# Nanobody edits against an ESAT-6-like protein

The target was an ESAT-6-like protein from Lachnospiraceae, possibly a single domain of it, and the binder was a 112-residue nanobody.

Target sequence: MAGQIRITPEQMHARAGEFRNAESEYSRVISTMRNLINTLQGEWEGAASESFAAQFESLQPSFNQMDQLILDIAKQCDDVADATQALDEEIASKFK

Starting nanobody: EVQLVESGGGLVQAGGSLRLSCVASGITISNHQLAWYRQPPGNERDWVATINGDRTFYADSVKGRFTVSRDNAKNTLYLQMNSLEPEDTATYYCWDEEEKIWGQGTLVTVSS

Here is the predicted structure of the unmutated complex.
């Protein structure tokens, strides 16, 4: 498509930062839910409360997996930017 | 245990300079990809600069005014900020990609 704006390595680093912002928001939501679960355990007695808390804890591996995926996407953006810059420098050095 | 601590922020007049430090403890950062971010009051965190090996990258808004560097002997990442403008006012954070951790931030205020 004609007219496409070409993204620079620096813009790709900025996009990686936007994914890191998204990860921070995701992590904050998980922490908020954990705090609510802990508060409920202090307010709500009985087997149902304990089962609910146990169910939340069983989700931690899935939460960690998603968190890592977001950060991996951010790193991939950085890696592509770095690789593009390195290739351009390598080609230029061959034509001194 | 493992942490990054920023320092060097403060109040400075437009046109002035500051040097920020990010000291790592519990880890060695010599081979790490490191970055500076900033969060203006009431806004999202913005990427500022990245250092990876000998390569450095800068956001367009700071290019030519800011310089990122590291001192491996002191286990410290630096951001030299020159020709500061009011729009540079923000809390500045460092990021370590290998550890996937943020520092606590240091506030920079640039007055007119």
């Amino acid at each position: 498509m004609a007219g496409q704006i070409r993204i620079t390595p620096e813009q790709m680093h900025a996009r990686a930062g936007e994914f890191r912002n998204a990860e921070s928001e995701y992590s904050r939501v998980i922490s908020t839910m954990r705090n609510l679960i802990n508060t409920l355990q202090g307010e709500w007695e009985g087997a149902a409360s304990e089962s609910f808390a146990a169910q939340f804890e069983s989700l931690q591996p899935s939460f960690n997996q998603m968190d890592q995926l977001i950060l991996d996407i951010a790193k991939q953006c950085d890696d592509v930017a770095d690789a593009t810059q390195a290739l351009d420098e390598e080609i230029a050095s061959k034509f001194k | 245990e493992v942490q990054l601590v920023e320092s060097g922020g403060g109040l400075v007049q437009a046109g002035g300079s500051l040097r920020l430090s990010c000291v790592a403890s519990g880890i060695t950062i010599s081979n790490h990809q490191l970055a500076w971010y900033r969060q203006p009051p009431g806004n999202e965190r913005d990427w500022v600069a990245t250092i990876n090996g000998d390569r450095t990258f800068y956001a367009d808004s700071v290019k030519g005014r800011f310089t990122v560097s590291r001192d491996n002997a002191k286990n410290t990442l630096y951001l030299q900020m020159n020709s500061l403008e009011p729009e540079d006012t923000a809390t500045y954070y460092c990021w370590d990609e290998e550890e996937k951790i943020w520092g606590q931030g240091t506030l920079v205020t640039v007055s007119s």

The site was helical, comprising target residues from Pro9 to Ser24 and from Gln68 to Glu89, the latter stretch rich in acidic side chains. All structures were models, and effects on binding were computed from them rather than measured. Numbering is sequential along each chain and follows no antibody scheme. Each step altered the best design so far, and edited residues always belong to the nanobody.

## Step 1: Arg55 to Met

Arg55, in CDR2, rested against target Ala86 and formed a salt bridge with target Glu89. With Met there, predicted affinity decreased sharply. The variant could not be placed reliably on the target. Met is long but uncharged, so losing the attraction to this acidic patch may have contributed.

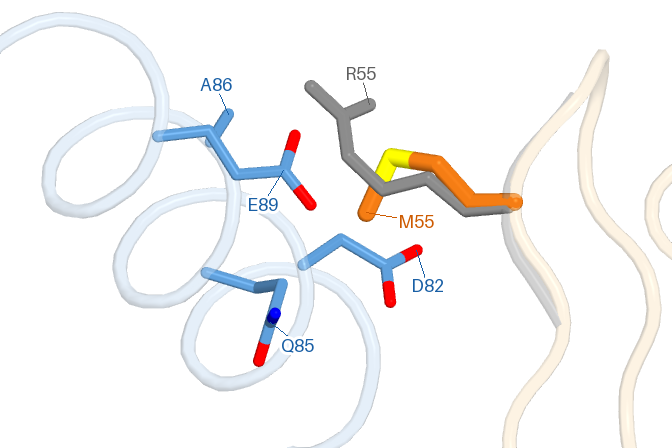
Arg55 to Met near target Asp82, Gln85, Ala86 and Glu89, with the old side chain gray, the new one orange and target residues blue. In every panel, a dashed line is a polar contact in that particular model; the text goes by what most predictions agree on, which may be fewer bonds.

## Step 2: Arg55 to Pro and Glu97 to Thr

Arg55 still paired with target Glu89. Glu97, in CDR3, formed a salt bridge with target Arg20 and touched Lys75, but lay near the like-charged Asp78. The variant was a better predicted binder, and both edits were kept.

Pro55 made no lasting contact, so the bridge to Glu89 was dispensable here, while Thr97 stayed against target Lys75. Nanobody Gln33 moved its hydrogen bond from target Asp78 to Asp82, and nanobody Lys100 gained a hydrogen bond to target Gln68 and a salt bridge to Asp72. Relief of repulsion near Asp78 was a plausible cause, although neither edit was tested alone.

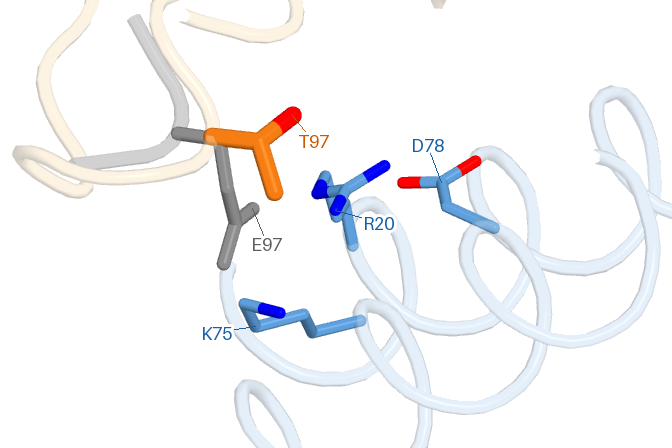
Glu97 to Thr, with target Arg20, Lys75 and Asp78.

## Step 3: Thr50 to Asp and Lys100 to Arg

Thr50, in CDR2, lay against target His13. Lys100, in CDR3, engaged target Gln68, Leu71 and Asp72. Together the edits produced a much poorer predicted binder.

Arg100 kept the salt bridge but lacked the hydrogen bond to Gln68. Asp50 left His13 and sat near target Asp82, and nanobody Asp60 approached target Glu10. Several neighboring contacts also disappeared. Crowding of negative charges may have unsettled the interface.

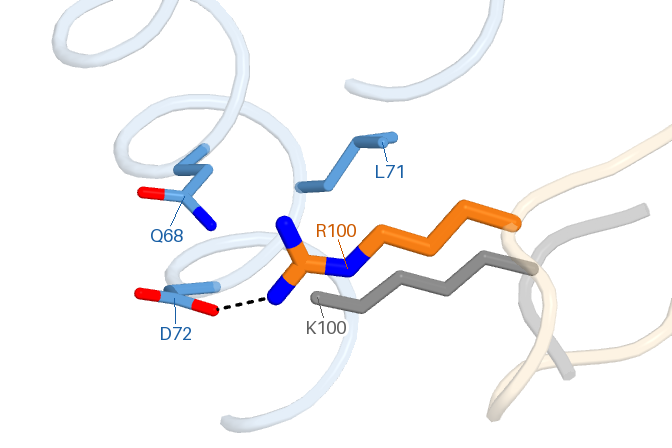
Lys100 to Arg, with target Gln68, Leu71 and Asp72.

## Step 4: Thr50 to Asn and Phe57 to Met

Both CDR2 residues touched target His13, and Phe57 also covered target Pro9, Glu10 and Gln85. Predicted affinity fell steeply, and no dependable binding arrangement emerged. Flexible Met may have been a poor substitute for a flat ring spanning both stretches of the site, but Asn50 could also have been responsible.

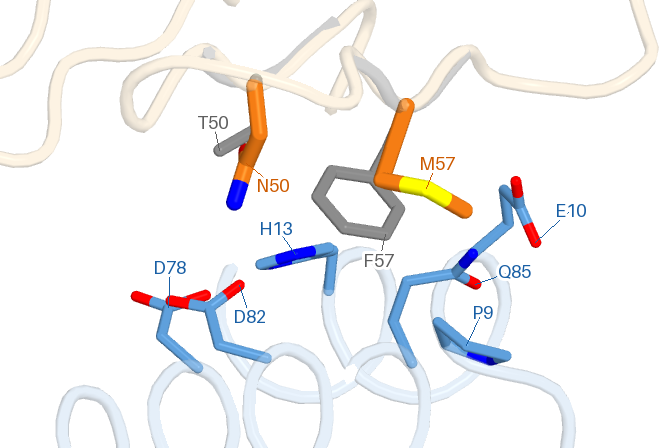
Thr50 to Asn and Phe57 to Met, with target Pro9, Glu10, His13, Asp82 and Gln85.

## Step 5: Asn52 to Asp and Thr97 to Tyr

Asn52, in CDR2, hydrogen-bonded to target Asp82, while Thr97 touched target Lys75. This pair was a far poorer predicted binder, with an uncertain position on the target. Asp would replace a hydrogen-bond donor with a negative charge facing Asp82, and Tyr would add considerable bulk. Either could explain the loss.

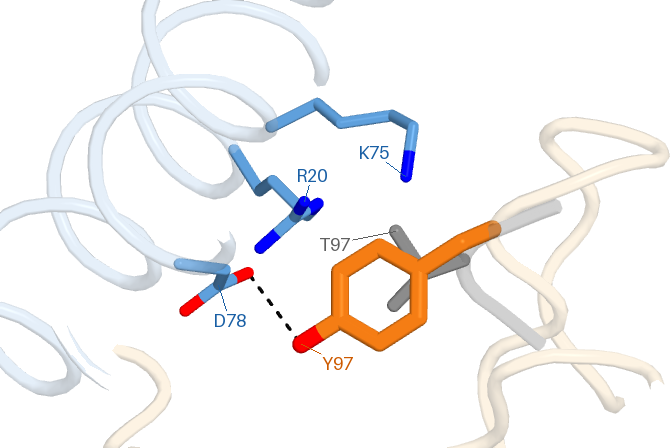
Thr97 to Tyr, with target Arg20, Lys75 and Asp78.

## Step 6: Thr97 to Phe

Here only Thr97, the neighbor of target Lys75, was changed. Predicted affinity decreased greatly, and the modelled complex was unreliable. An aromatic ring at this position was thus enough to cause a loss, perhaps because it fitted badly among the target's charged side chains.

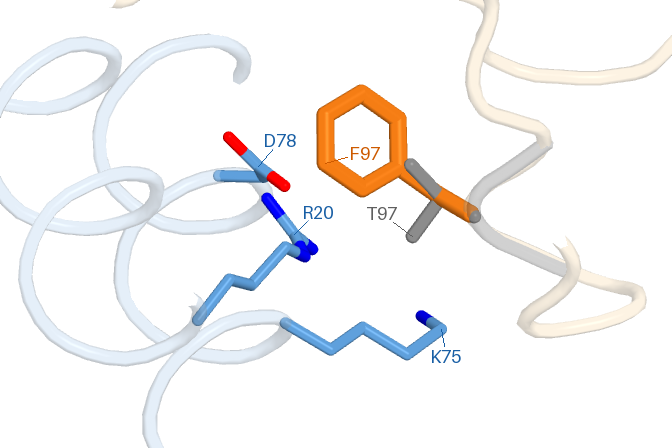
Thr97 to Phe, with target Arg20, Lys75 and Asp78.

## Step 7: Thr50 to Asp and Tyr58 to Phe

Thr50 contacted target His13, whereas Tyr58, also in CDR2, only grazed target Glu10. The result was a poorer predicted binder.

Asp50 stayed against His13 but lay near target Asp78 and Asp82, and Phe58 made no consistent contact. Nanobody Gln33 lost its packing against Asp78, and nanobody Arg45 lost a hydrogen bond to the backbone of target Arg20. Both losses had appeared in step 3, suggesting that the shared Asp50 disturbed the fit.

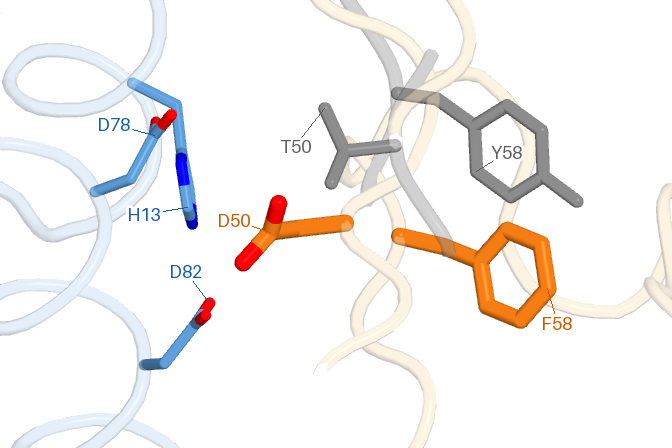
Thr50 to Asp and Tyr58 to Phe, with target His13, Asp78 and Asp82.

## Step 8: Gln33 to His and Trp95 to Glu

Gln33, in CDR1, touched target Asp78 and hydrogen-bonded to Asp82. Trp95, in CDR3, lay against target Arg20. A large decrease in predicted affinity followed, with no trustworthy model of the complex. Although Glu could in principle pair with Arg20, it removed an aromatic surface, and His may have lacked the reach of Gln. The two effects could not be separated.

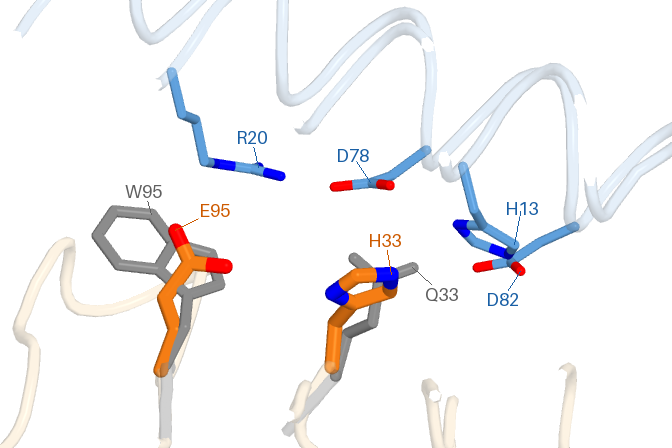
Gln33 to His and Trp95 to Glu, with target His13, Arg20, Asp78 and Asp82.

## Step 9: Lys100 to Arg

Lys100 hydrogen-bonded to target Gln68, packed against Leu71 and paired with Asp72. With Arg in its place, predicted affinity increased, and the edit was carried forward.

Arg100 made the same contacts, so these alone did not explain the gain. Its broad guanidinium group may have offered better hydrogen-bond geometry. The result also pointed to Asp50 as the harmful edit in step 3.

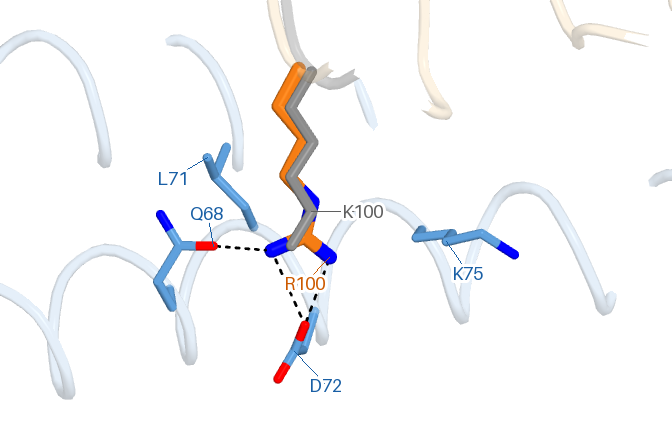
Lys100 to Arg, with target Gln68, Leu71, Asp72 and Lys75.

## Step 10: Thr97 to Leu

Thr97 still rested on target Lys75. The Leu variant was a much poorer predicted binder and had no well-defined placement. Like Phe, Leu is larger than Thr and lacks a polar group, which probably suited these charged surroundings badly.

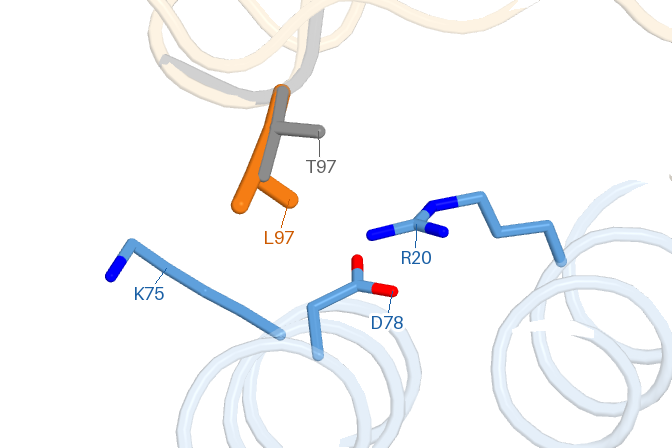
Thr97 to Leu, with target Arg20, Lys75 and Asp78.

## Step 11: Thr97 to Gly and Arg100 to Tyr

These CDR3 edits replaced the residue touching target Lys75 and the one engaging target Gln68, Leu71 and Asp72. Predicted affinity dropped markedly, leaving the binding geometry unresolved. Gly removes a side chain and can loosen a loop, while Tyr cannot form the salt bridge to Asp72. Either change might have sufficed.

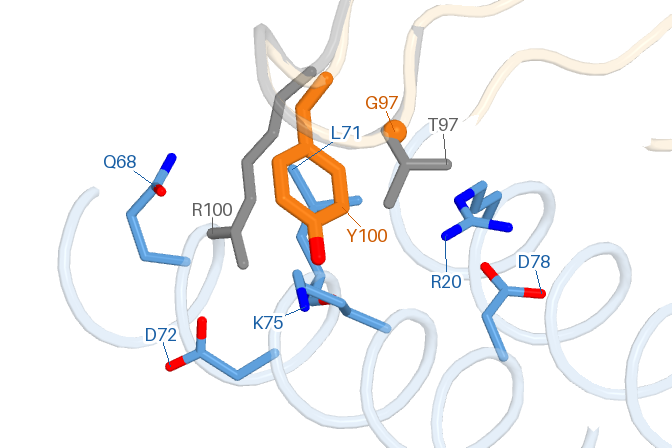
Thr97 to Gly and Arg100 to Tyr, with target Arg20, Gln68, Leu71, Asp72 and Lys75.

## Step 12: Arg100 to Met

Arg100 combined packing on target Leu71 with polar bonds to target Gln68 and Asp72. Met made the nanobody a far poorer predicted binder, and no credible complex was obtained. Met could supply a nonpolar chain for Leu71, so the charged, hydrogen-bonding tip shared by Lys and Arg appeared to be what mattered.

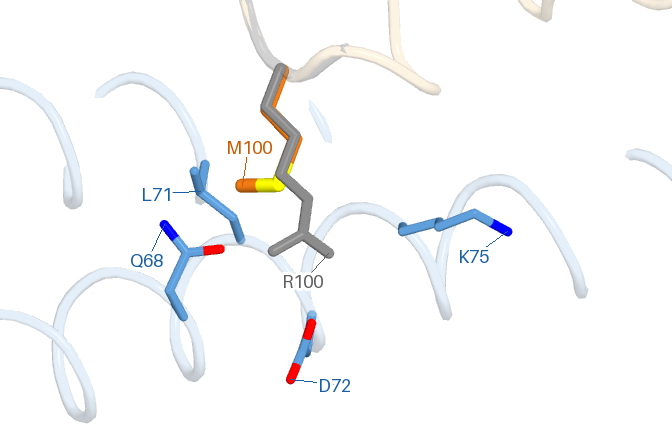
Arg100 to Met, with target Gln68, Leu71, Asp72 and Lys75.

## Step 13: Glu98 to Asn

Glu98, in CDR3, made only marginal contact with target Lys75. On its replacement by Asn, predicted affinity decreased sharply and the nanobody's placement became uncertain. So slight a contact did not account for the effect, although attraction to Lys75 or an influence on loop shape may have been lost.

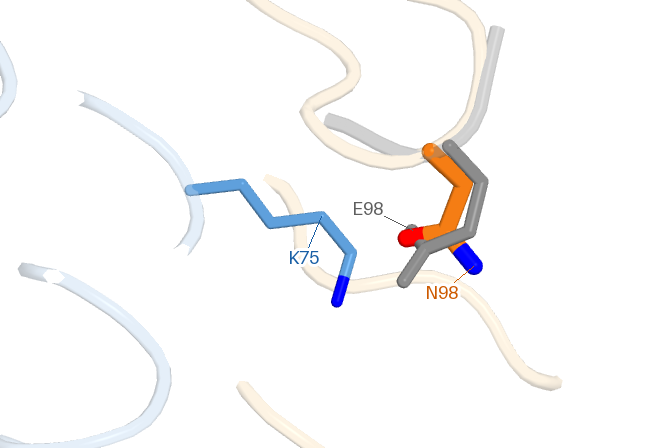
Glu98 to Asn, with target Lys75.

## Step 14: Thr97 to Val and Glu98 to Tyr

Thr97 packed against target Lys75, and Glu98 brushed the same residue. The double variant was a much poorer predicted binder, without a reliable bound model. Val resembles Thr in shape but lacks its hydroxyl. Since removing Glu98 had already been costly, however, this step could not show that the hydroxyl was needed.

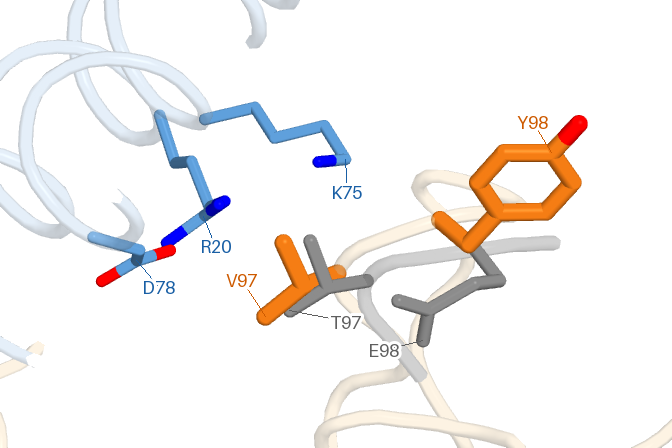
Thr97 to Val and Glu98 to Tyr, with target Arg20, Lys75 and Asp78.

## Step 15: Tyr58 to Leu

Tyr58 lay at the edge of the interface, just reaching target Glu10. Predicted affinity was essentially unchanged with Leu, and Tyr was retained. Leu58 made the same faint contact, suggesting that the ring contributed little.

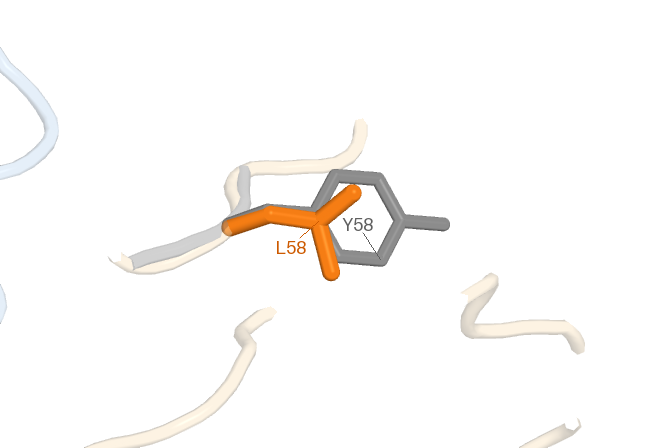
Tyr58 to Leu, with no target residue close enough to be drawn.

## Step 16: Pro55 to Arg and Trp95 to Tyr

Pro55 had no persistent contact with the target, and Trp95 packed against target Arg20. Predicted affinity increased, and this variant became the best design so far.

The restored Arg55 lay along target Asp82, Gln85, Ala86 and Glu89, forming salt bridges with both acids. Tyr95 kept a ring against Arg20 and added a hydrogen bond to it. Nanobody Glu98 now formed a salt bridge with target Lys75, and nanobody Gln33 switched its hydrogen bond from target Asp82 to Asp79. Both edits added complementary polar contacts, so neither could be given sole credit.

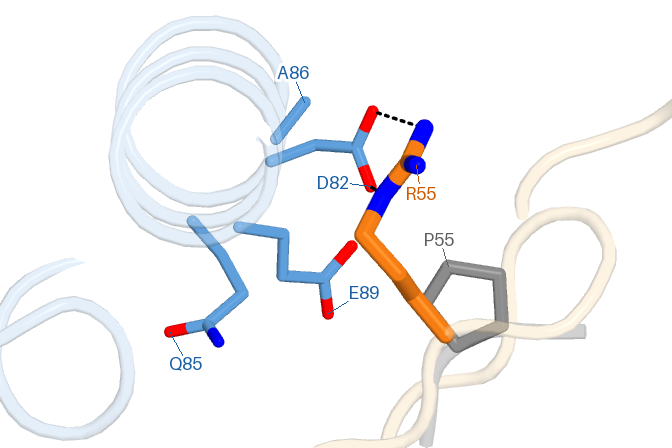
Pro55 to Arg, with target Asp82, Gln85, Ala86 and Glu89.

## Step 17: Arg55 to Tyr and Tyr58 to Asn

Arg55 paired with target Asp82 and Glu89, while Tyr58 scarcely reached target Glu10. The edits gave a far poorer predicted binder that could not be positioned with confidence. Exchanging Arg for a bulky neutral ring at the acidic patch seemed the likelier cause, given the tolerance of Leu58, but Asn58 was not tested alone.

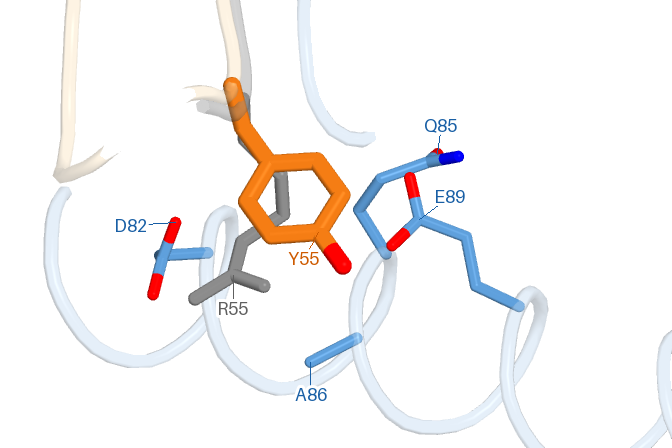
Arg55 to Tyr, with target Asp82, Gln85, Ala86 and Glu89.

## Step 18: Thr50 to Asp and Glu98 to Phe

Thr50 touched target His13, and Glu98 held a salt bridge to target Lys75. Predicted affinity decreased greatly, and the models gave no dependable complex. The pair probably combined two liabilities, adding an acid near the target's aspartates and removing the charge partner of Lys75.

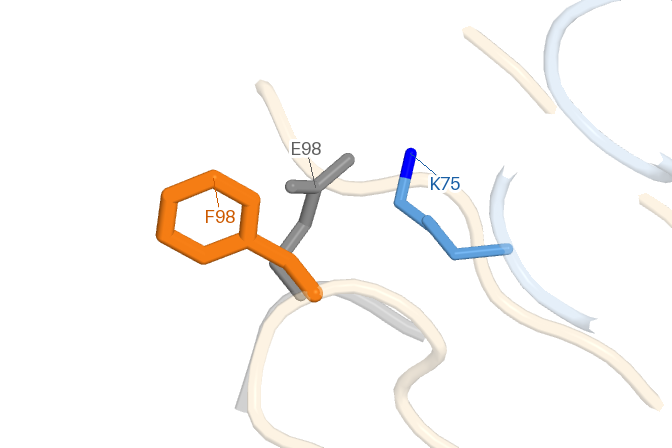
Glu98 to Phe, with target Lys75.

## What the target favored

The best design overall came from step 16. It was a far better predicted binder than the start, with a confidently modelled interface. Its net edits were Trp95 to Tyr, Glu97 to Thr and Lys100 to Arg.

Final nanobody: EVQLVESGGGLVQAGGSLRLSCVASGITISNHQLAWYRQPPGNERDWVATINGDRTFYADSVKGRFTVSRDNAKNTLYLQMNSLEPEDTATYYCYDTEERIWGQGTLVTVSS

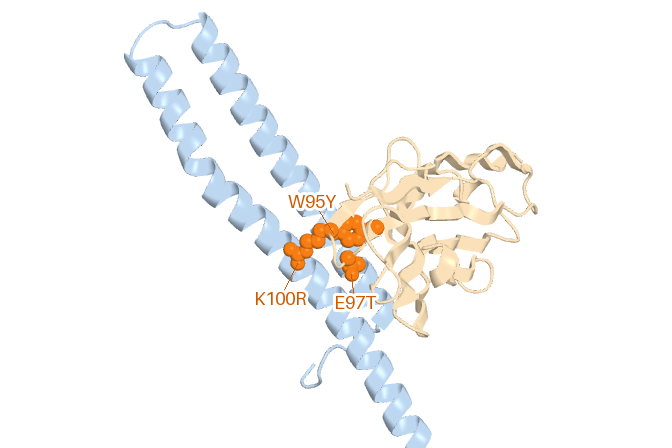
The final complex, with the target pale blue, the nanobody pale orange and side chains differing from the start as orange spheres.

Unedited framework residues carried much of the modelled interface. Nanobody Tyr37 and Trp102 met target Arg20, Arg45 bonded to target Arg20, Asn21 and Ser24, Trp47 covered target Glu10, His13 and Ala14, and Lys63 paired with target Glu10.

In the loops, the predictions favored matched charges: Arg100 facing target Asp72, Glu98 facing target Lys75, and Arg55 facing target Asp82 and Glu89, although Pro55 was tolerated. They favored small, polar, uncharged Thr at nanobody positions 50 and 97, and a ring at 95 against target Arg20. Gln33 and Asn52 supplied neutral hydrogen-bond donors to the target's aspartates, and Phe57 supplied broad packing around target His13, although these three were changed only in paired edits.

The predictions disfavored acids near target Asp78 and Asp82, large nonpolar side chains at nanobody position 97, neutral replacements at 98 or 100, and Met at 55. Overall, they favored a binder that met this charged helical surface with opposite charges and well-placed hydrogen bonds.